Biochemist: The target is a bacterial phosphoribosylglycinamide formyltransferase: MSAVRRPARARPAAPAPRREASAGSAAILERLRAICLALPEAREKLSHGEPTWFAGGGKVFAMFDDHHHGARHVSVWLPAPPGAQSVLIANDPERFFRPPYLGHRGWVGVVLDGRPRWPFVAELVEQAYRLVAAPRLVARLDER

The starting nanobody, numbered sequentially rather than by an antibody scheme, is: EVQLVESGGGLVQAGGSLRLSCVASGITLSSRAIAWYRQPPGNERDWVATIQRRLPLFADSVKGRFTVSRDNAKNTLYLQMNSLEPEDTATYYCWDHHDEIWGQGTLVTVSS

Folding the sequences together gives this model.
């Protein structure tokens, strides 16, 4: 378990602090944040200590995960349409995985450390946004 | 209100082809993730194909034989089924992920 300043010796109770991040994962997060917040009415909140992005006042379209529970990767978890999780993992198991908690609902994890193709990540984030966003928000995105 | 109506099912011999249609009202299909499912007699519905914008995905059992396409002017999604096998016998449904709406289905029977 890690959070803002949670060393093994002592950690006082605090408001839901952001988990501690490496310098590399902070840069990854900034890149991902820019992609997410460029989408119509995207809002960022902390969920279990990690940045999470919502389509307006509605559903989550992306969740950042930075080595949670000993994971080896910095990643983003995205909702995906039927069949997408299994196809993506089968085609590139080094980049895609079944995330905990949400994987049974078809969400896909996308590895972000190890030099991701950021235009491809942006495409996946947009597709996730379109999957869950209210029709008026999708229409605004299509008007560009 | 969202409504999906499938058509184009029928009886076809193994090796043949059939094209199914899913006509939508109340939504613009190009803005949605739409899936085809099928329910073989006495079995559960199985995922067949999904299209979101221009990215089609297929179940392994139909890859190379089935394709999907969309006619935006008619707000219609198509499932082209080629090299049909008796195991493809099922009622085929289209499904809108966003609103979780099913069509009524269209029956496809593939005879030996």
């Amino acid at each position: 378990m890690s959070a803002v300043r949670r060393p093994a010796r002592a950690r006082p109770a605090a408001p839901a602090p952001r988990r501690e991040a490496s310098a590399g994962s902070a840069a990854i997060l900034e890149r991902l944040r820019a992609i997410c917040l460029a989408l119509p009415e995207a809002r960022e909140k902390l969920s279990h200590g990690e940045p999470t992005w919502f389509a307006g006042g509605g559903k989550v379209f992306a969740m950042f995960d930075d080595h949670h529970h000993g994971a080896r990767h910095v990643s983003v978890w995205l909702p995906a349409p039927p069949g997408a999780q299994s196809v993506l993992i089968a085609n590139d198991p080094e980049r895609f995985f079944r995330p905990p908690y949400l994987g049974h609902r078809g969400w896909v994890g996308v590895v972000l450390d190890g030099r991701p193709r950021w235009p491809f990540v942006a495409e996946l984030v947009e597709q996730a946004y379109r999957l869950v966003a209210a029709p008026r928000l999708v229409a605004r995105l299509d008007e560009r | 209100e969202v409504q999906l109506v499938e058509s184009g099912g029928g009886l076809v011999q193994a090796g043949g082809s059939l094209r199914l249609s899913c006509v939508a009202s109340g939504i613009t299909l190009s803005s949605r993730a739409i899936a085809w499912y099928r329910q073989p007699p006495g079995n559960e519905r199985d995922w067949v194909a999904t299209i979101q914008r221009r990215l089609p995905l297929f179940a392994d059992s139909v890859k190379g034989r089935f394709t999907v396409s969309r006619d935006n002017a008619k707000n219609t999604l198509y499932l082209q089924m080629n090299s049909l096998e008796p195991e493809d016998t099922a009622t085929y449904y289209c499904w809108d992920h966003h609103d979780e709406i099913w069509g009524q289905g269209t029956l496809v029977t593939v005879s030996s």

Where do they meet?

Structural biologist: At the target's Pro81–Pro82–Gly83 loop and neighboring helices, including Val87, Gln127, Arg130 and Leu131. All structures and binding effects here are computed, not measured.

Biochemist: In the binder's CDR1, Ala35 rests on target Pro82, while Leu55 in CDR2 grazes Gln127. How would alanine 35 to proline with leucine 55 to valine change engagement?

Structural biologist: Predicted engagement weakens sharply, with no reliable pose. Proline may distort the strand it sits in, but either mutation could be responsible.

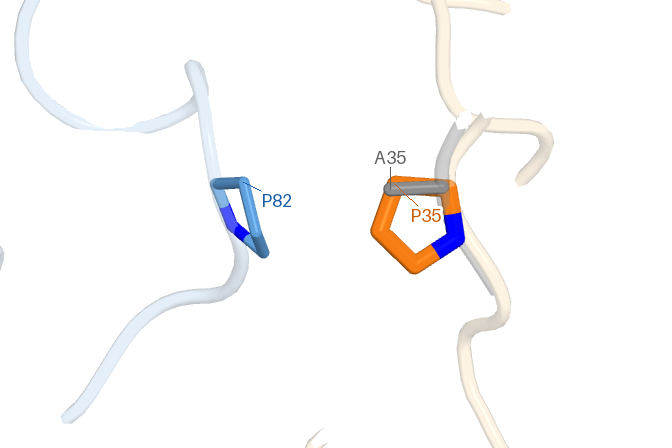
Alanine 35 to proline overlaid on the earlier pose near Pro82, with the old side chain gray, the new orange and target residues blue. The close-ups each come from a single predicted structure, whose polar contacts are dashed; the text follows the consensus of the predictions, so the two can differ.

Biochemist: Thr50 in CDR2 contacts target Pro81 and Pro82, hydrogen-bonding to the Pro82 backbone. His97 in CDR3 touches Pro82 and Leu131. Are threonine 50 to aspartate and histidine 97 to tyrosine beneficial together?

Structural biologist: No, they are predicted to be highly detrimental, leaving no convincing complex. Burying a carboxylate against prolines could be costly, though this variant cannot separate the mutations.

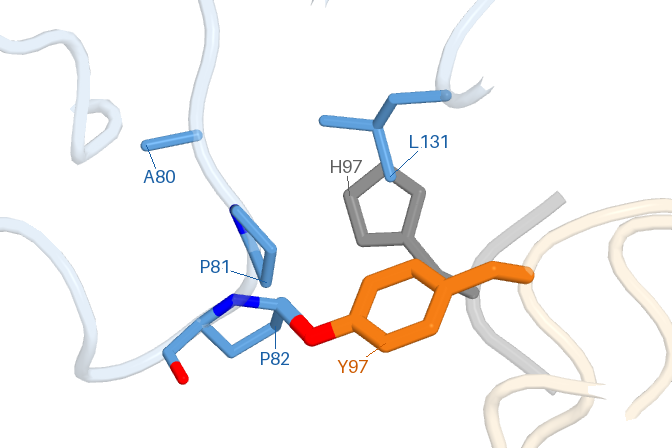
Histidine 97 to tyrosine near target Pro81, Pro82 and Leu131.

Biochemist: Binder Ala35 and Thr50 both touch target Pro82. Does alanine 35 to valine with threonine 50 to tyrosine undermine the incumbent?

Structural biologist: Yes, severely: the prediction finds no dependable placement. Both side chains grow, so they may crowd the loop.

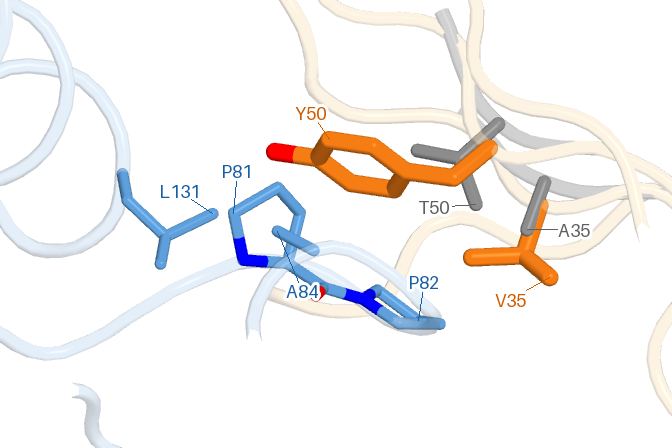
Alanine 35 to valine and threonine 50 to tyrosine, overlaid on the earlier pose near target Pro81 and Pro82.

Biochemist: How would histidine 97 to tyrosine alone, beside target Pro82 and Leu131, change engagement?

Structural biologist: It strengthens predicted engagement, and this variant becomes the incumbent. Tyr97 lies against the target's Pro81 and Leu131, a nonpolar surface that probably suits the larger ring. Binder His98 gains Val132, while Gln52 loses its packing on Gln127. This also implicates Asp50 in the earlier failure.

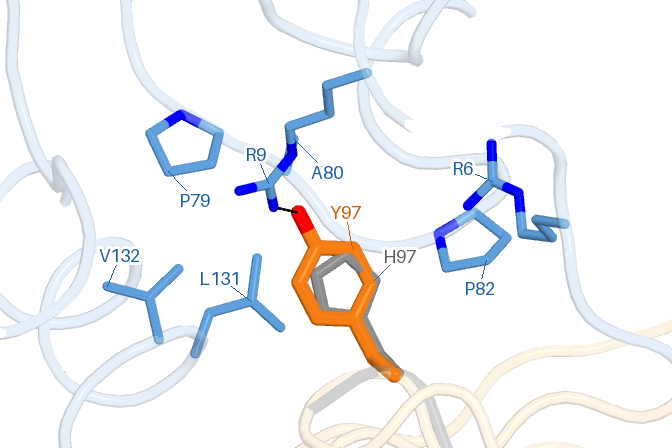
Histidine 97 to tyrosine near target Pro82, Leu131 and Val132, with the old binder overlaid on the new pose.

Biochemist: Leu57 in CDR2 touches target Ala84 and Val87. Can leucine 57 to tryptophan be regarded as beneficial?

Structural biologist: No, it is predicted to be inconsequential, so leucine stays. Trp57 keeps both contacts and reaches Leu88. There seems to be room for a ring, but extra contact alone brings no clear gain.

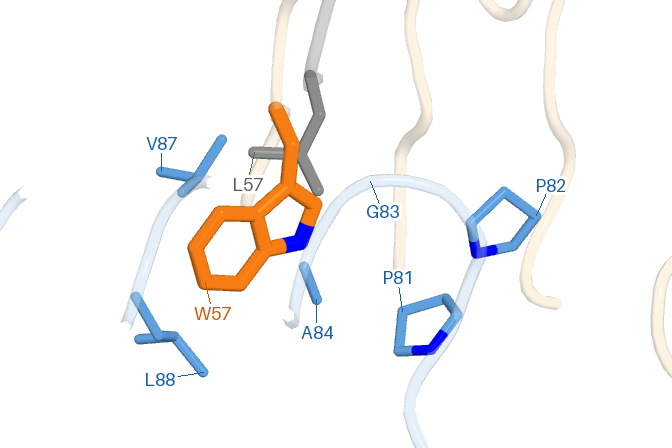
Leucine 57 to tryptophan beside target Ala84, Val87 and Leu88.

Biochemist: Does threonine 50 to asparagine, at the hydrogen bond to target Pro82, undermine the incumbent?

Structural biologist: Yes, badly, with no credible predicted pose. Asparagine can donate hydrogen bonds too, so polarity seems insufficient; threonine's reach and shape probably matter.

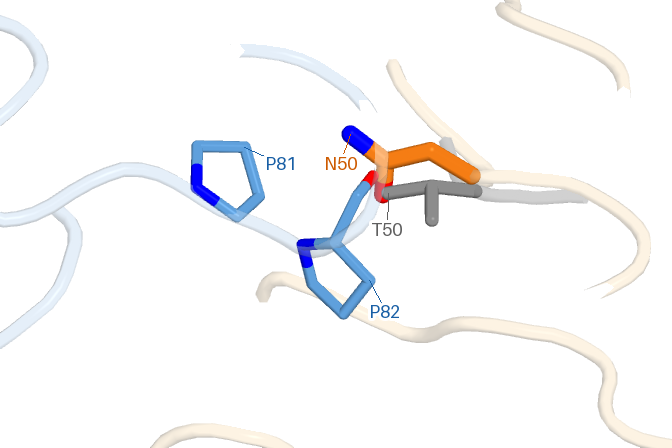
Threonine 50 to asparagine, overlaid on the earlier pose near target Pro81 and Pro82.

Biochemist: Binder Gln52 hydrogen-bonds to the target's Gln127 backbone, and Tyr97 touches Pro81 and Leu131. What would glutamine 52 to leucine with tyrosine 97 to phenylalanine do?

Structural biologist: Modelled engagement weakens greatly, and the pose becomes uncertain. Both mutations remove a polar group, and either loss might matter.

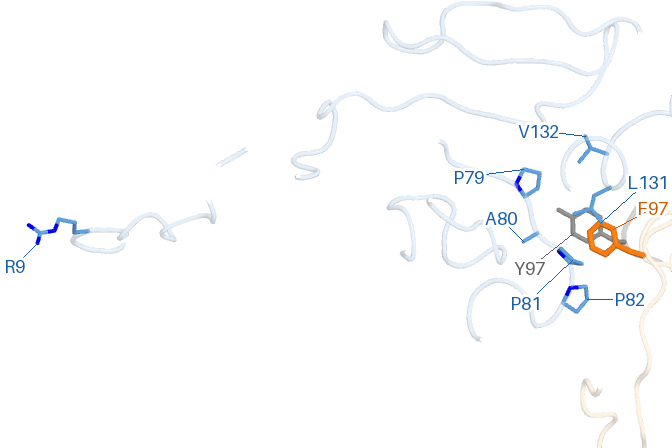
Tyrosine 97 to phenylalanine near target Pro81, Pro82 and Leu131.

Biochemist: Take glutamine 52 to arginine, at that same backbone bond, with leucine 57 to valine, over target Ala84 and Val87. Is that beneficial?

Structural biologist: No, it is expected to be very detrimental; no trustworthy pose emerges. Arginine might be repelled by target Arg130, or valine might be too short to cover its patch.

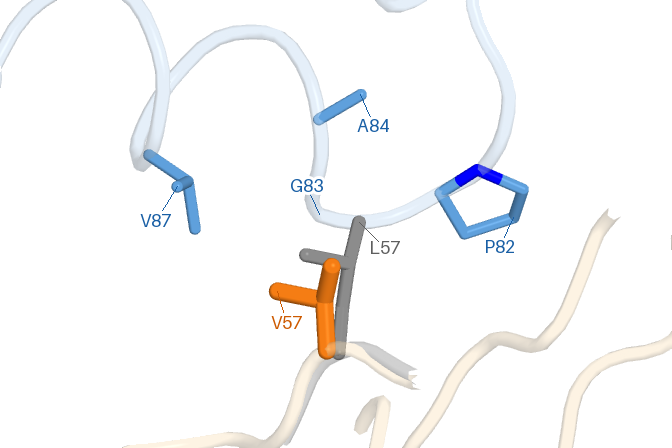
Leucine 57 to valine, overlaid on the earlier pose near target Ala84 and Val87.

Biochemist: Does threonine 50 to methionine, against target Pro81 and Pro82, undermine the incumbent?

Structural biologist: Yes, drastically, with no settled predicted complex. Methionine is longer and lacks the hydroxyl, so hydrophobicity apparently cannot replace threonine's fit.

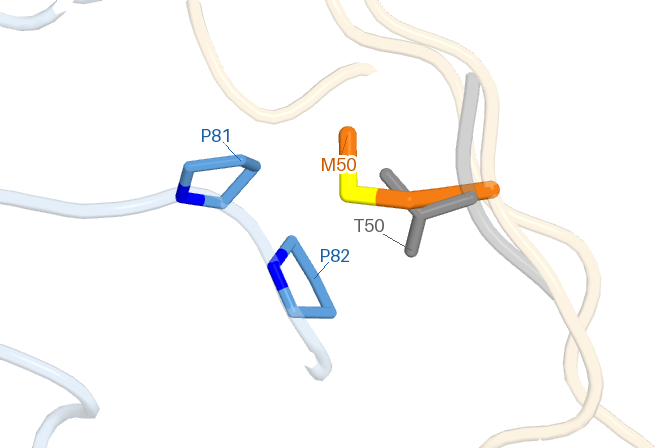
Threonine 50 to methionine, overlaid on the earlier pose near target Pro81 and Pro82.

Biochemist: Arg32 in CDR1 only brushes target Pro135. How would arginine 32 to isoleucine change engagement, together with threonine 50 to valine at the proline pair?

Structural biologist: Predicted engagement falls steeply, without a reliable pose. Valine has threonine's shape but no hydroxyl, which suggests the hydrogen bond matters, although Ile32 could contribute.

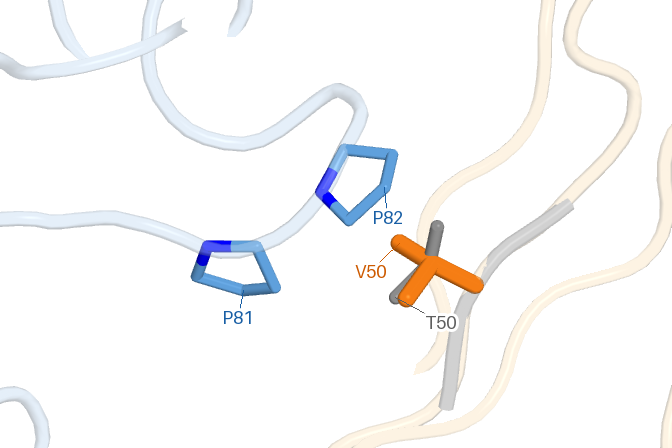
Threonine 50 to valine, overlaid on the earlier pose near target Pro81 and Pro82.

Biochemist: At those same contacts, is arginine 32 to phenylalanine with threonine 50 to asparagine beneficial?

Structural biologist: No, the prediction is far worse, with no convincing placement. Asn50 does this alone, so we learn only that Phe32 cannot rescue it.

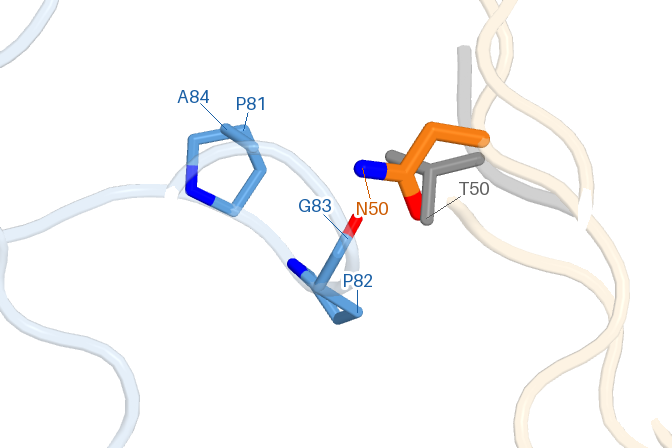
Threonine 50 to asparagine, overlaid on the earlier pose near target Pro81 through Ala84.

Biochemist: Binder Leu55 now has no consistent contact, and Leu57 covers target Ala84 and Val87. Does leucine 55 to phenylalanine with leucine 57 to tyrosine undermine the incumbent?

Structural biologist: No, it builds on the predicted engagement, and both mutations carry forward. Phe55 meets the target's Glu123 and Gln127, while Tyr57 keeps leucine's contacts and adds Leu88. Binder Arg54 gains a salt bridge to Glu123, though His98 loses Val132. Since Trp57 reaches Leu88 without benefit, the new grip around Glu123 may matter more, but neither mutation is isolated.

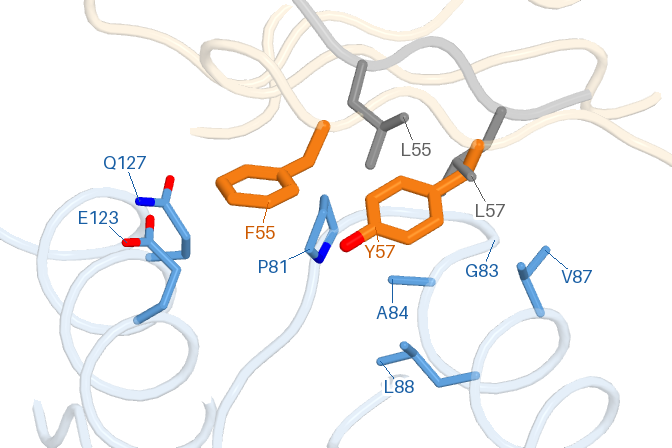
Leucine 55 to phenylalanine and leucine 57 to tyrosine near target Val87, Leu88, Glu123 and Gln127.

Biochemist: Binder Gln52 touches target Gln127 and bonds to its backbone, while Arg53 lies against the like-charged Arg130. How would glutamine 52 to phenylalanine with arginine 53 to glycine change engagement?

Structural biologist: It weakens predicted engagement, so the incumbent stands. Phe52 touches the target's Pro81, Gln127, Arg130 and Leu131 but lacks the backbone bond, and Gly53 makes no lasting contact. Binder Tyr57 gains a hydrogen bond to Gln127, while Tyr97 loses Pro81. The losses may outweigh any relief of charge repulsion.

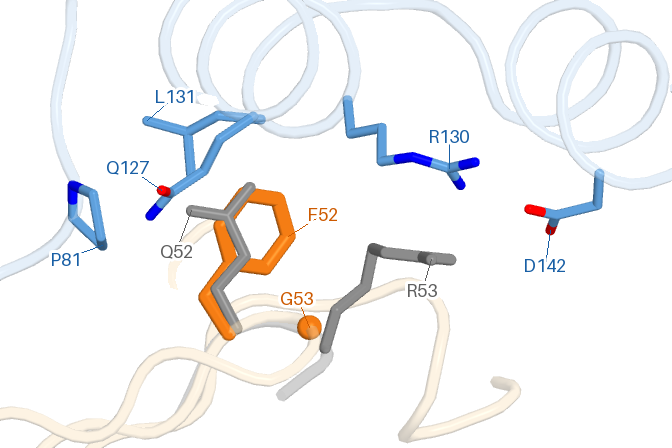
Glutamine 52 to phenylalanine and arginine 53 to glycine near target Pro81, Gln127, Arg130 and Leu131.

Biochemist: Binder Thr50 and Tyr97 both contact the target's proline pair, and Tyr97 also touches Leu131. Is threonine 50 to arginine with tyrosine 97 to leucine beneficial?

Structural biologist: No, it is computed to be strongly detrimental, with no dependable pose. A long, charged side chain probably fits poorly against the prolines, and losing the ring could add to that.

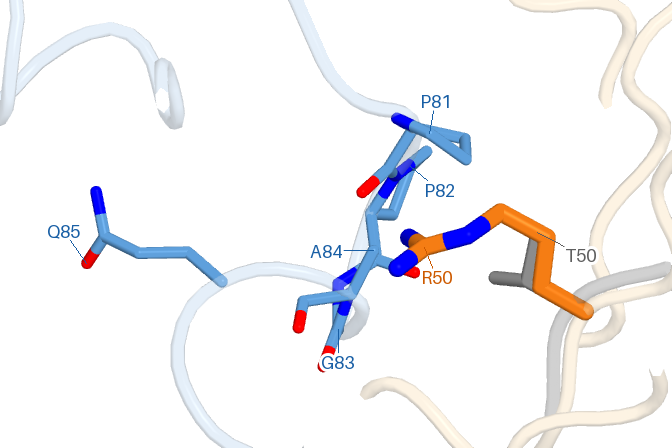
Threonine 50 to arginine, overlaid on the earlier pose near target Pro81, Pro82 and Gly83.

Biochemist: Binder Gln52 and Arg53 still face target Gln127 and Arg130. Does glutamine 52 to serine with arginine 53 to tryptophan undermine the incumbent?

Structural biologist: No, predicted engagement improves, and this variant takes over. Ser52 contacts the target's Pro81 and Gln127, hydrogen-bonding to the latter. Trp53 spreads across Glu123, Glu126, Gln127 and Arg130. Binder Trp47 also gains Val87, Phe55 gains Phe120, and Tyr57 gains Pro81. The pair plausibly removes repulsion while covering the helix and retaining a polar anchor; the credit cannot be divided.

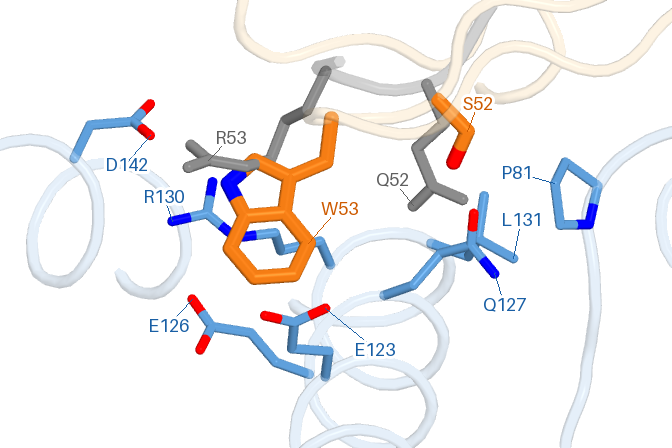
Glutamine 52 to serine and arginine 53 to tryptophan near target Glu123, Glu126, Gln127 and Arg130.

Biochemist: Binder Tyr57 now touches target Pro81, Ala84 and Val87 and hydrogen-bonds to Gln127, while Thr50 holds the prolines. How would threonine 50 to tyrosine with tyrosine 57 to phenylalanine change engagement?

Structural biologist: Predicted engagement drops sharply, leaving no credible pose. Both hydrogen bonds are at risk, but every Thr50 replacement accompanies this result, so the cost of Phe57 is unknown.

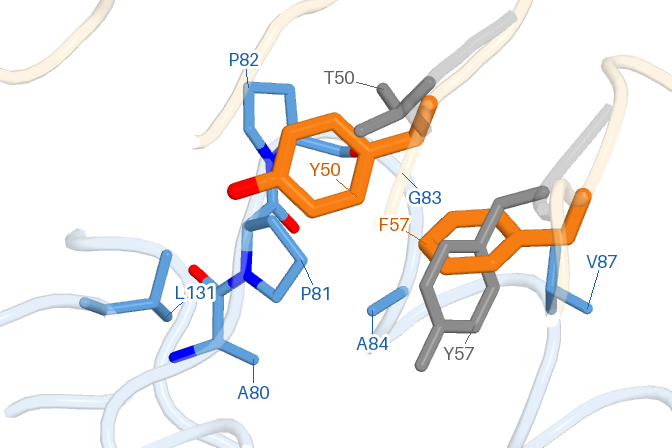
Threonine 50 to tyrosine and tyrosine 57 to phenylalanine, overlaid on the earlier pose near target Pro81, Pro82 and Val87.

Biochemist: Which design is best overall?

Structural biologist: The one carrying Ser52, Trp53, Phe55, Tyr57 and Tyr97. It is predicted to engage far better than the start, with a confidently modelled interface: EVQLVESGGGLVQAGGSLRLSCVASGITLSSRAIAWYRQPPGNERDWVATISWRFPYFADSVKGRFTVSRDNAKNTLYLQMNSLEPEDTATYYCWDYHDEIWGQGTLVTVSS

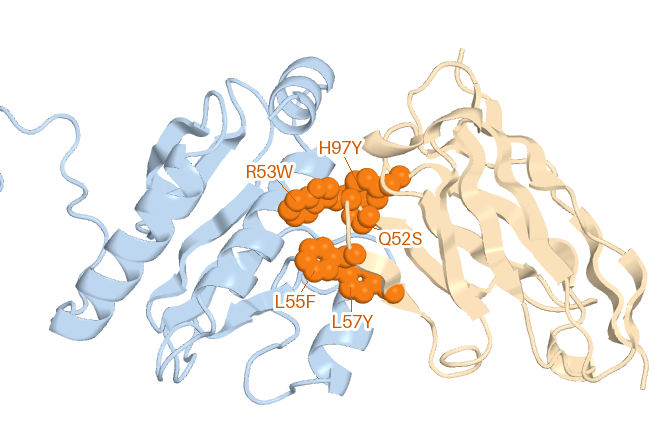
The final complex, with the target pale blue, the binder pale orange and side chains differing from the start as orange spheres.

Biochemist: What does this target want from a binder?

Structural biologist: The predictions favor enclosing its Pro82 with the binder's Ala35, Trp47, Thr50 and Trp95, with Thr50 and Trp47 hydrogen-bonding to the backbone. Around that center they favor aromatics: Tyr97 on target Leu131, Tyr57 across Pro81, Ala84 and Val87, and Trp53 and Phe55 along the helix around Glu123 and Gln127. Polar partners complete the fit, with Ser52 and Tyr57 bonding to target Gln127 and Arg54 pairing with Glu123.

Above all, they argue against replacing Thr50. More tentatively, since these mutations come in pairs, they disfavor changing Ala35, putting a nonpolar or positive side chain at binder position 52, stripping position 53 to glycine, or giving up Tyr97.